Editing a helical minibinder against a bacterial acyltransferase

The target is a bacterial acyltransferase, or possibly one domain of it: MGLQIGNNVSISEGVAIFTLEHDPNSADFESRGAAVLIQDYAFIGARATILPGVTIGQGAVVAAGAVVTHDVAPYTIVAGVPARVIGQRTHDLRYQLDYRKFLG

The starting design is a minibinder of 75 residues: SRKFIKKMLADLQEKLAHPIEVLMSAISEKEEEEKNKKDDDDEEEEKDFDKIIRVALAAIFDNIIQQAEIIKLLQ

Folding the sequences together gives this model.
């Protein structure tokens, strides 16, 4: 079926992931499913909705309540309806303060 | 058993809340965007709202069809 979830993915309560288009009447639409891929280390916030065909990139964060209509780039933070980029996630949150001083 | 079938139906009914909430939120946000639109051509955002609405409606119809099938088992 059309859902693949990578390693170390966190999916919060109430998340809805849509992986196939509904086939209401047609023999022509049988093979038009749209897979969802959620890559390693992604975090999906509570009650978020992921539409068919979306790839959630490695380490991406989907904020609570967001409705994701397009691919999410790795290590980005998206929010809203429709979801939009609101920031970036550092690759190692334990170095966040040091990052400002050295990698800036 | 009828108890198990009734639980399946209740679970489906509970699952219906999320796509309805998504549908209502998308419609409301789309209406707000249309009222607050100035000169900007937000074609991409309008296509996103339409996609959300279409997907949410499909999920609602699928849920209702499944409920109807389960209700037949109680008869």
């Amino acid at each position: 079926m059309g859902l693949q979830i990578g390693n170390n993915v966190s999916i919060s309560e109430g998340v809805a992931i849509f992986t196939l288009e509904h086939d209401p009447n047609s023999a022509d639409f049988e093979s038009r499913g749209a897979a969802v891929l959620i890559q390693d280390y992604a975090f999906i916030g509570a009650r978020a909705t992921i539409l068919p065909g979306v790839t959630i990139g490695q380490g991406a964060v989907v904020a609570a309540g967001a409705v994701v209509t397009h691919d999410v780039a790795p290590y980005t933070i998206v929010a809203g309806v429709p979801a939009r980029v609101i920031g970036q996630r550092t690759h190692d949150l334990r170095y966040q303060l040091d990052y400002r001083k050295f990698l800036g | 058993s009828r108890k198990f079938i009734k639980k399946m139906l209740a679970d489906l009914q509970e699952k219906l809340a999320h796509p309805i909430e998504v549908l209502m939120s998308a419609i409301s946000e789309k209406e707000e965007e249309e009222k607050n639109k100035k000169d900007d051509d937000d074609e991409e955002e309008e296509k996103d709202f339409d996609k959300i609405i279409r997907v949410a409606l499909a999920a609602i119809f699928d849920n209702i069809i499944q409920q109807a099938e389960i209700i037949k088992l109680l008869q």

The site consists mostly of target loops, against which the binder lays two helices. On the first helix, His18 hydrogen bonds to target Thr49 and the Gly14 backbone, Glu21 pairs with target Arg47, and Val22 rests on target Thr49. On the second, Phe49, Ile52, Val55 and Ala59 cover a largely nonpolar target surface that includes Phe18, Leu51, Val67 and Pro82. Nearby, binder Asp48 meets the polar target residues Thr69, His70 and Arg84.

All structures and binding effects here come from computation, and only experiments could confirm them. Each step edits the parent sequence, meaning the best design so far, and is compared with it.

Step 1. The binder receives asparagine in place of Glu29, lysine in place of Glu43 and leucine in place of Phe49. Glu29 grazes target Val81, Phe49 lies against target Pro82, and Glu43 has no lasting contact. Predicted binding is much stronger, and the variant becomes the parent sequence. Asn29 hydrogen bonds to the Val81 backbone, while Leu49 touches both Val81 and Pro82. Binder Val22 also reaches target Val67, though Asp48 loses its hydrogen bond to target Thr69. An amide can donate a hydrogen bond where a carboxylate cannot, and leucine may fit this loop better than a flat ring, but their contributions cannot be separated.

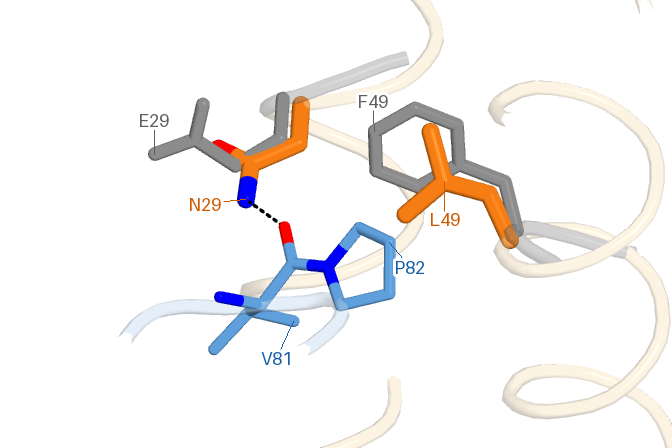
Leucine in place of Phe49 and asparagine in place of Glu29 beside target Val81 and Pro82, with old side chains gray, new ones orange and target residues blue. Here and below, any dashes link polar atoms that lie close in one sampled model; the text counts only contacts that most of the models share.

Step 2. The only edit is alanine in place of Phe4, a first-helix residue with no persistent target contact. Predicted binding is essentially unchanged, so the parent sequence stays. Alanine makes no contact either, suggesting that this position matters little to the interface.

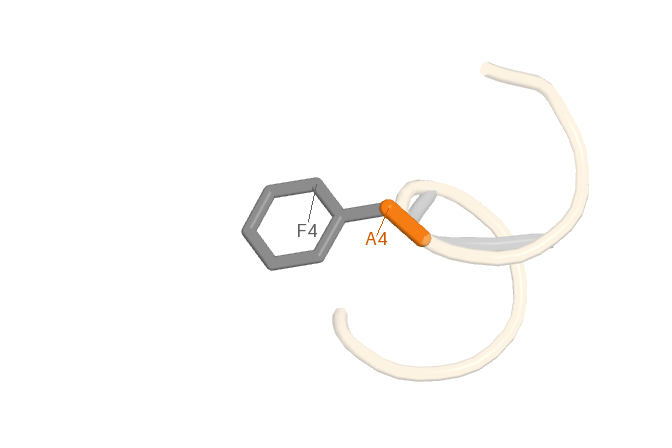
Alanine in place of Phe4, with no target residue near enough to draw.

Step 3. This step puts lysine in place of Ile20, threonine in place of Ser25, methionine in place of Glu45 and arginine in place of Lys51. Of the old residues, only Glu45 and Lys51 engage the target, at Pro82 and Leu51 respectively. The combination is computed to be favorable and is carried forward. Arg51 keeps the Leu51 contact and hydrogen bonds to the backbone of target Pro52 and Thr69. Thr25 meets target Val81, Met45 stays on Pro82, and Lys20 has no partner. Binder Asp48 regains its bond to Thr69, while Val22 leaves target Thr49. Arginine's ability to bridge backbone carbonyls and threonine's extra methyl group may both help.

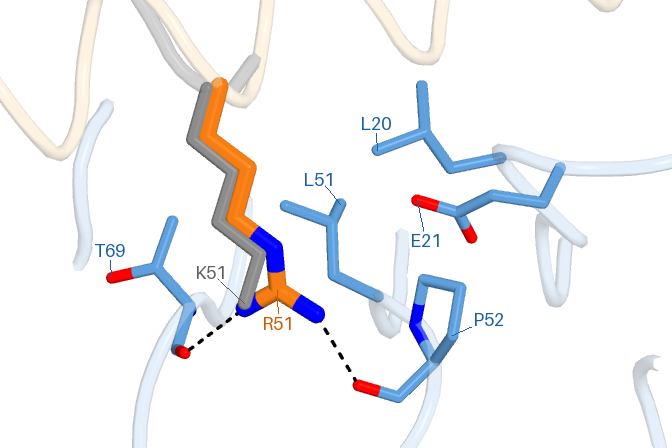
Arginine in place of Lys51, among target Glu21, Leu51, Pro52 and Thr69.

Step 4. The second helix takes glutamate in place of Met45 and asparagine in place of Ile52. Both old residues touch target Pro82, and Ile52 also sits against target Val67 and Thr69. Predicted binding is much weaker, and the edits are dropped. No reliable bound arrangement emerges, so the new contacts are unknown. Earlier designs docked with glutamate at position 45, which makes a polar amide in isoleucine's nonpolar niche the likelier cause.

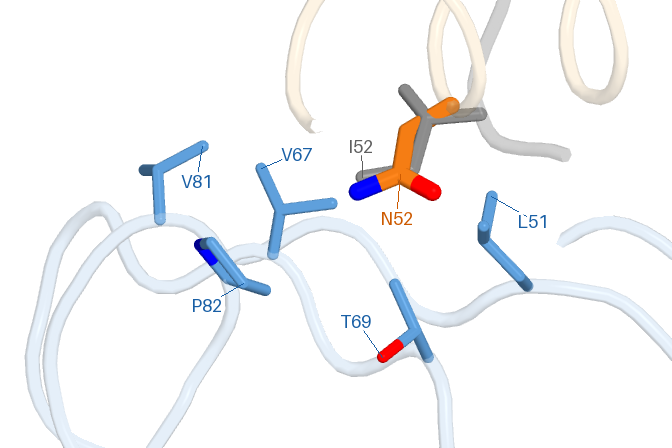
Asparagine in place of Ile52, near target Val67, Thr69 and Pro82.

Step 5. Next comes methionine in place of Ala56, which has no regular target contact from its place on the second helix. This edit is computed to be favorable and joins the parent sequence. Met56 reaches target Phe18, and binder Arg51 and Arg54 both gain salt bridges to target Glu21. As the sole edit, methionine earns the credit, probably because its long, flexible side chain covers an aromatic surface beyond alanine's reach.

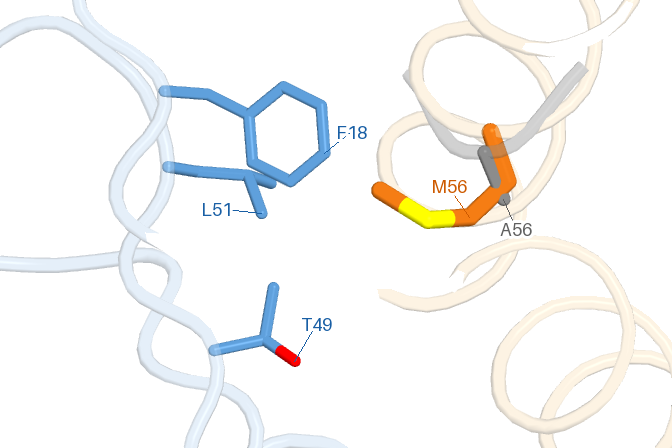
Methionine in place of Ala56, with target Phe18, Thr49 and Leu51.

Step 6. The variant has leucine in place of Asp48, histidine in place of Leu49, methionine in place of Asp62 and leucine in place of Ile65. Asp48 hydrogen bonds to target Thr69 and His70, pairs with target Arg84 and, like Leu49, touches target Pro82. Asp62 hydrogen bonds to target His22, while Ile65 has no steady partner. The set is computed to be strongly unfavorable and is discarded. The binder can no longer be placed with confidence. Leucine cannot supply any of Asp48's polar bonds, a plausible explanation, although the other edits may share the blame.

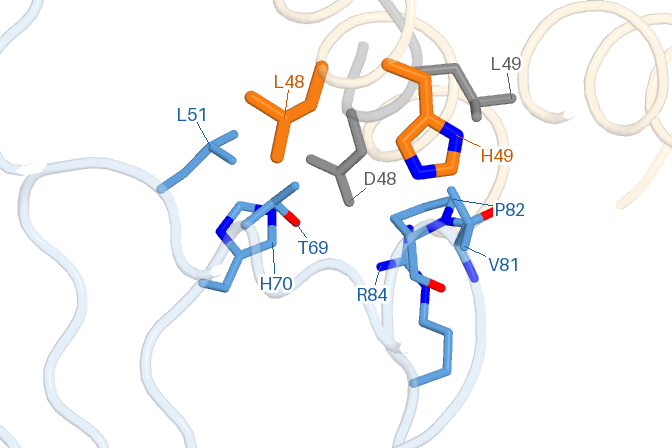
Leucine in place of Asp48 and histidine in place of Leu49, overlaid on the parent's pose near target Thr69, His70, Pro82 and Arg84.

Step 7. The edits are phenylalanine in place of Pro19 and glutamate in place of Asp41, on the first and second helices. Neither old residue holds a target contact. Binding is predicted to be stronger, and both edits enter the parent sequence. Phe19 settles against target Phe18, Glu41 stays free of the target, and binder His18 loses its contact with target Ala16. Packing between the two aromatic rings is the likely benefit, and removing a proline may also steady the helix, but neither edit is tested alone.

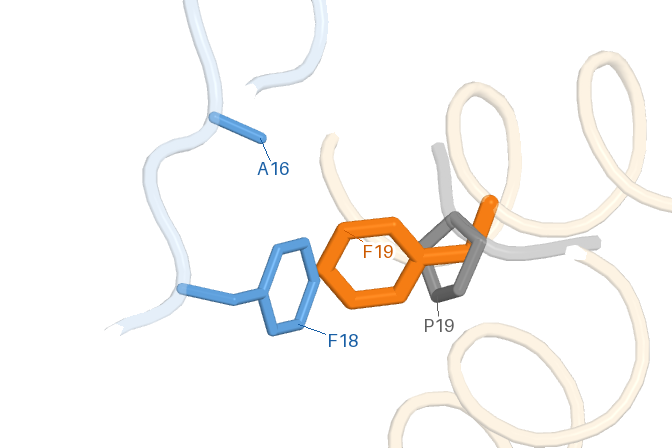
Phenylalanine in place of Pro19, beside target Ala16 and Phe18.

Step 8. Here the binder has glutamine in place of His18 and asparagine in place of Lys37. His18 leans on target Arg47 and hydrogen bonds to target Thr49, whereas Lys37, in the binder's loop, has no lasting contact. Predicted binding is far weaker, and the parent sequence is kept. The modelled complex is too uncertain to give contacts. The histidine edit is the more probable cause: glutamine can form hydrogen bonds, but lacks a rigid ring to lay against arginine.

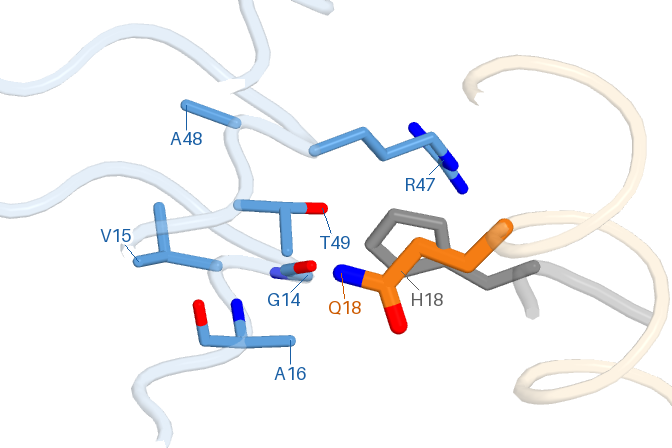
Glutamine in place of His18, overlaid on the parent's pose near target Ala16, Arg47 and Thr49.

Step 9. This step combines alanine in place of Phe4, glutamine in place of His18, serine in place of Lys38 and serine in place of Asp62. In the current parent only His18, of these four, consistently touches the target, at Arg47 and Thr49. The group is computed to be highly unfavorable and is not kept. Again there is no dependable docking geometry. Glutamine at position 18 is the one edit shared with step 8, which strengthens the inference that the histidine matters.

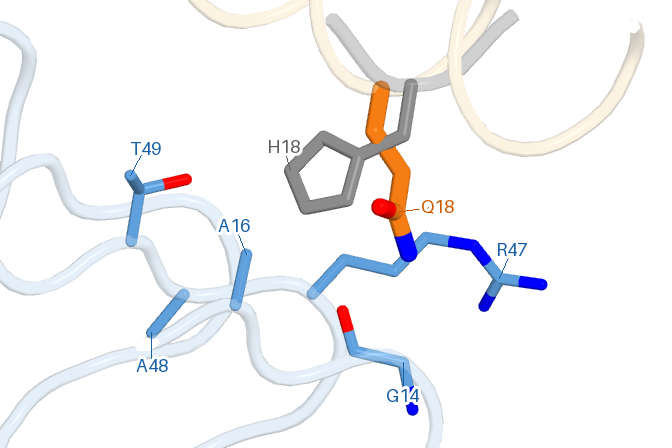
Glutamine in place of His18, superimposed on the parent's pose with target Gly14, Arg47 and Thr49.

Step 10. The binder gets phenylalanine in place of Met45, which touches target Pro82, and aspartate in place of Ile52, which touches target Val67, Thr69 and Pro82. Much weaker binding is predicted, so the parent sequence stands. No trustworthy placement is found. Burying a carboxylate against valine and proline would be costly, a reading that agrees with step 4, though position 45 changes in both steps.

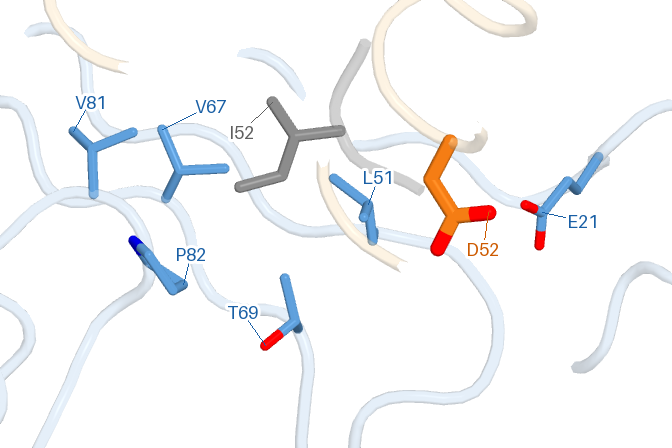
Aspartate in place of Ile52, overlaid on the parent's pose among target Val67, Thr69 and Pro82.

Step 11. The edits are leucine in place of Val22, glutamine in place of Ala26, methionine in place of Arg51 and arginine in place of Met56. Val22 contacts target Val67, Ala26 brushes target Val81, and Met56 covers target Phe18. Arg51 ties together target Glu21, Leu51 and the Pro52 and Thr69 backbone. Predicted binding is far weaker, and none of the edits is retained. The bound arrangement is unresolved. Losing arginine's polar bonds, putting a charge beside Phe18 and crowding the first helix against the target could each contribute.

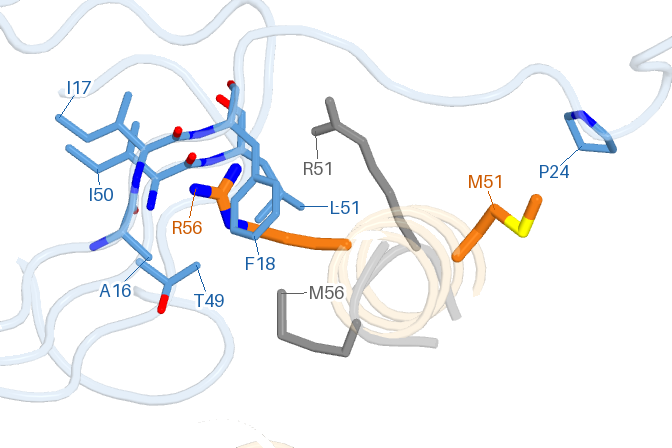
Methionine in place of Arg51 and arginine in place of Met56, overlaid on the parent's pose near target Phe18, Pro24 and Leu51.

Step 12. The variant carries lysine in place of Asn29, which hydrogen bonds to the target Val81 backbone, and threonine in place of Leu49, which rests on target Pro82. The pair is computed to be unfavorable and is set aside. Lys29 touches Pro82 but lacks the backbone bond, and the new threonine hardly reaches Pro82. Binder Met45 gains a contact with target Arg84, apparently too little to offset a looser hold on this loop.

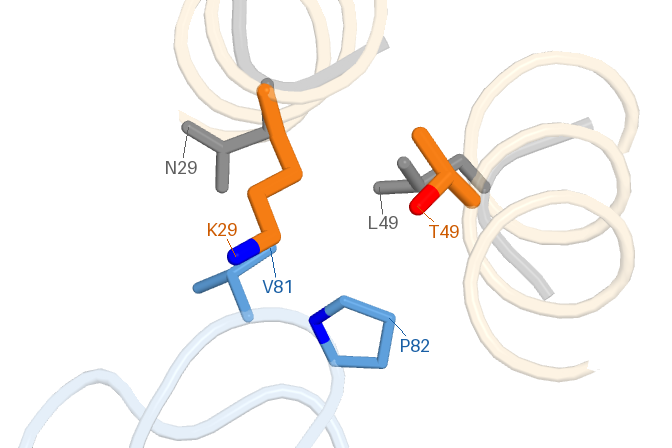
Lysine in place of Asn29 and threonine in place of Leu49, beside target Val81 and Pro82.

Step 13. The second helix receives serine in place of Asp48, isoleucine in place of Leu49 and serine in place of Ile52. All three old residues contact target Pro82. Asp48 also bonds to target Thr69, His70 and Arg84, and Ile52 covers target Val67 and Thr69. Computed binding is much weaker, leaving the parent sequence as it is. The binder has no well-defined position on the target. Serine probably offers too little at either site, having neither aspartate's charge nor isoleucine's nonpolar bulk.

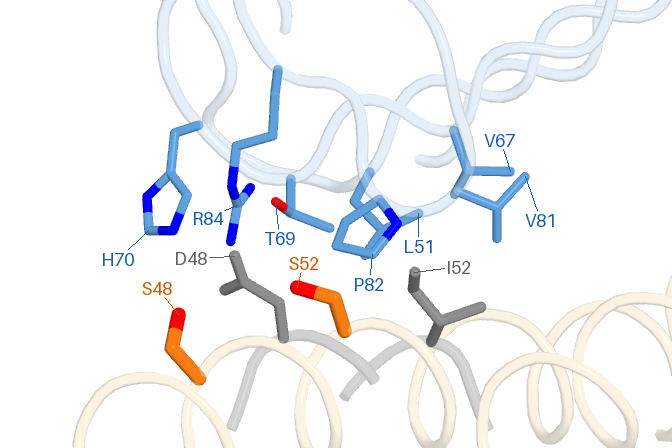
Serine in place of both Asp48 and Ile52, overlaid on the parent's pose with target Val67, Thr69, His70, Pro82 and Arg84.

Step 14. This step tries phenylalanine in place of Lys15, threonine in place of Leu49 and lysine in place of Leu57. Only Leu49 has a regular target partner, Pro82. Predicted binding is weaker, and the edits are left behind. Phe15 finds target Ala16 and Met45 again meets target Arg84, but the threonine only skims Pro82. Together with step 12, this suggests that threonine is too short or too polar to do leucine's job.

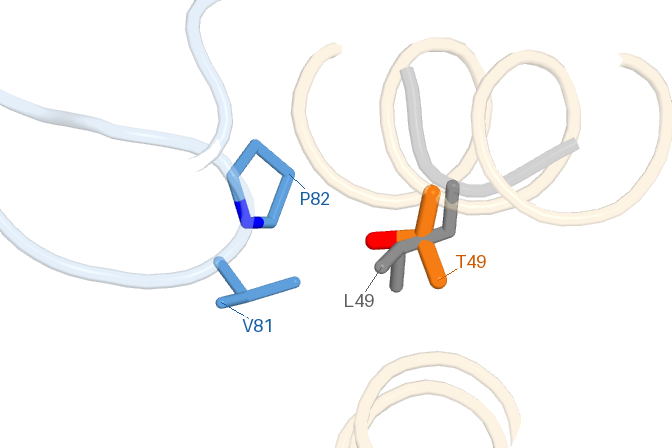
Threonine in place of Leu49, near target Val81 and Pro82.

Step 15. The binder takes glycine in place of Phe19, which lies against target Phe18, and serine in place of Asp62, which has no stable contact in the parent. The change is computed to be unfavorable, so the parent sequence remains. Neither new residue engages the target. The lost ring contact is the likely cost, in line with step 7, and glycine may also loosen the helix.

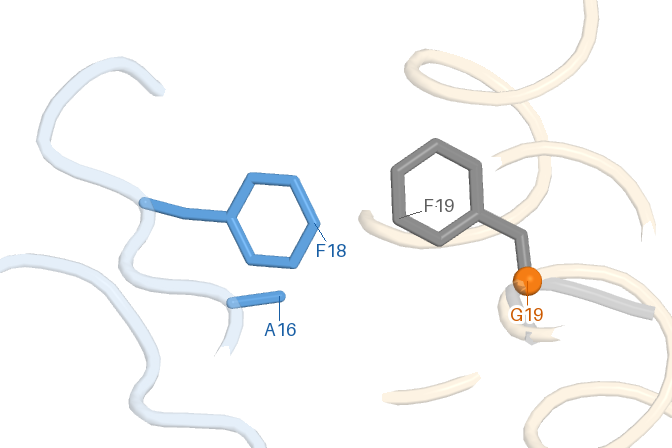
Glycine in place of Phe19, with target Ala16 and Phe18.

Step 16. The edits are asparagine in place of His18, alanine in place of Glu31, serine in place of Lys38 and threonine in place of Leu49. His18 engages target Arg47 and Thr49, Leu49 touches target Pro82, and the other two have no lasting contacts. Binding is predicted to be much weaker, and the variant is rejected. Asn18 lacks the bond to target Thr49 and scarcely meets Arg47. The new threonine again only grazes Pro82 as Met45 picks up target Arg84, while Ala31 and Ser38 stay clear. Weakening both helices' contacts at once may explain the size of the loss.

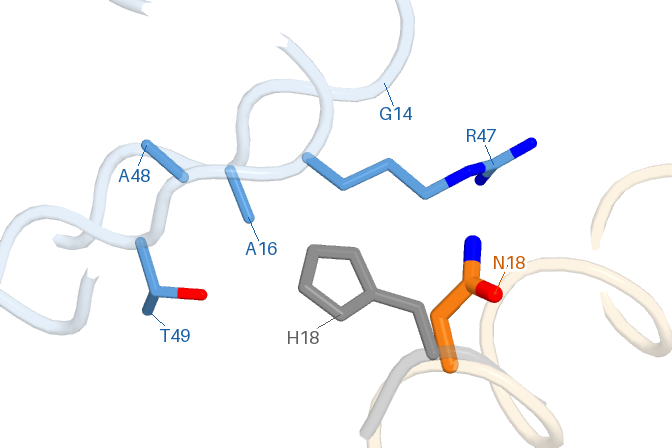
Asparagine in place of His18, near target Ala16, Arg47 and Thr49.

The best design overall comes from step 7, carries the edits of steps 1, 3, 5 and 7, and has a confidently modelled interface with much stronger predicted binding than the start: SRKFIKKMLADLQEKLAHFKEVLMTAISNKEEEEKNKKDDEDKEMEKDLDRIIRVMLAAIFDNIIQQAEIIKLLQ

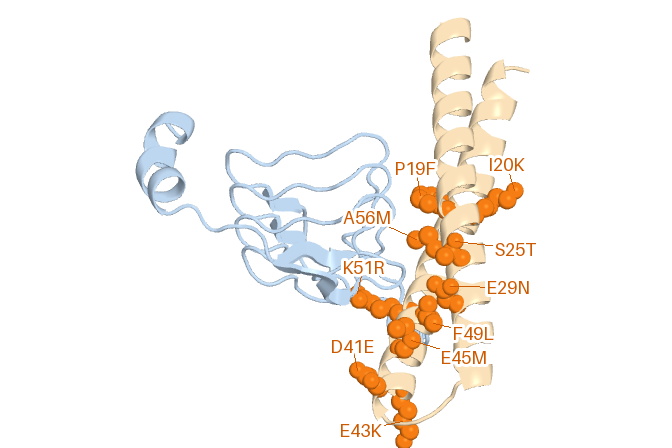
The whole final complex, with the target pale blue, the binder pale orange and the side chains that differ from the start as orange spheres.

The predictions favor a binder that covers two nonpolar areas of this target. Around target Phe18, they favor an aromatic ring at binder position 19 and a long nonpolar side chain at 56, alongside Val55 and Ala59. Across target Val67, Val81 and Pro82, they favor aliphatic bulk from Ile52 and Leu49, accompanied by Val22, Thr25 and Met45.

Polar binder residues frame this packing: His18 against target Arg47 and Thr49, Asp48 against target Thr69, His70 and Arg84, Arg51 against target Glu21 and nearby backbone, and Asn29 against the target Val81 backbone. The predictions argue against amides at binder position 18, glycine at 19, loss of the carboxylate at 48, threonine at 49 and polar or charged residues at 52. Among these preferences only Met56 rests on an isolated edit, and the others are inferred from contacts and from edits made together.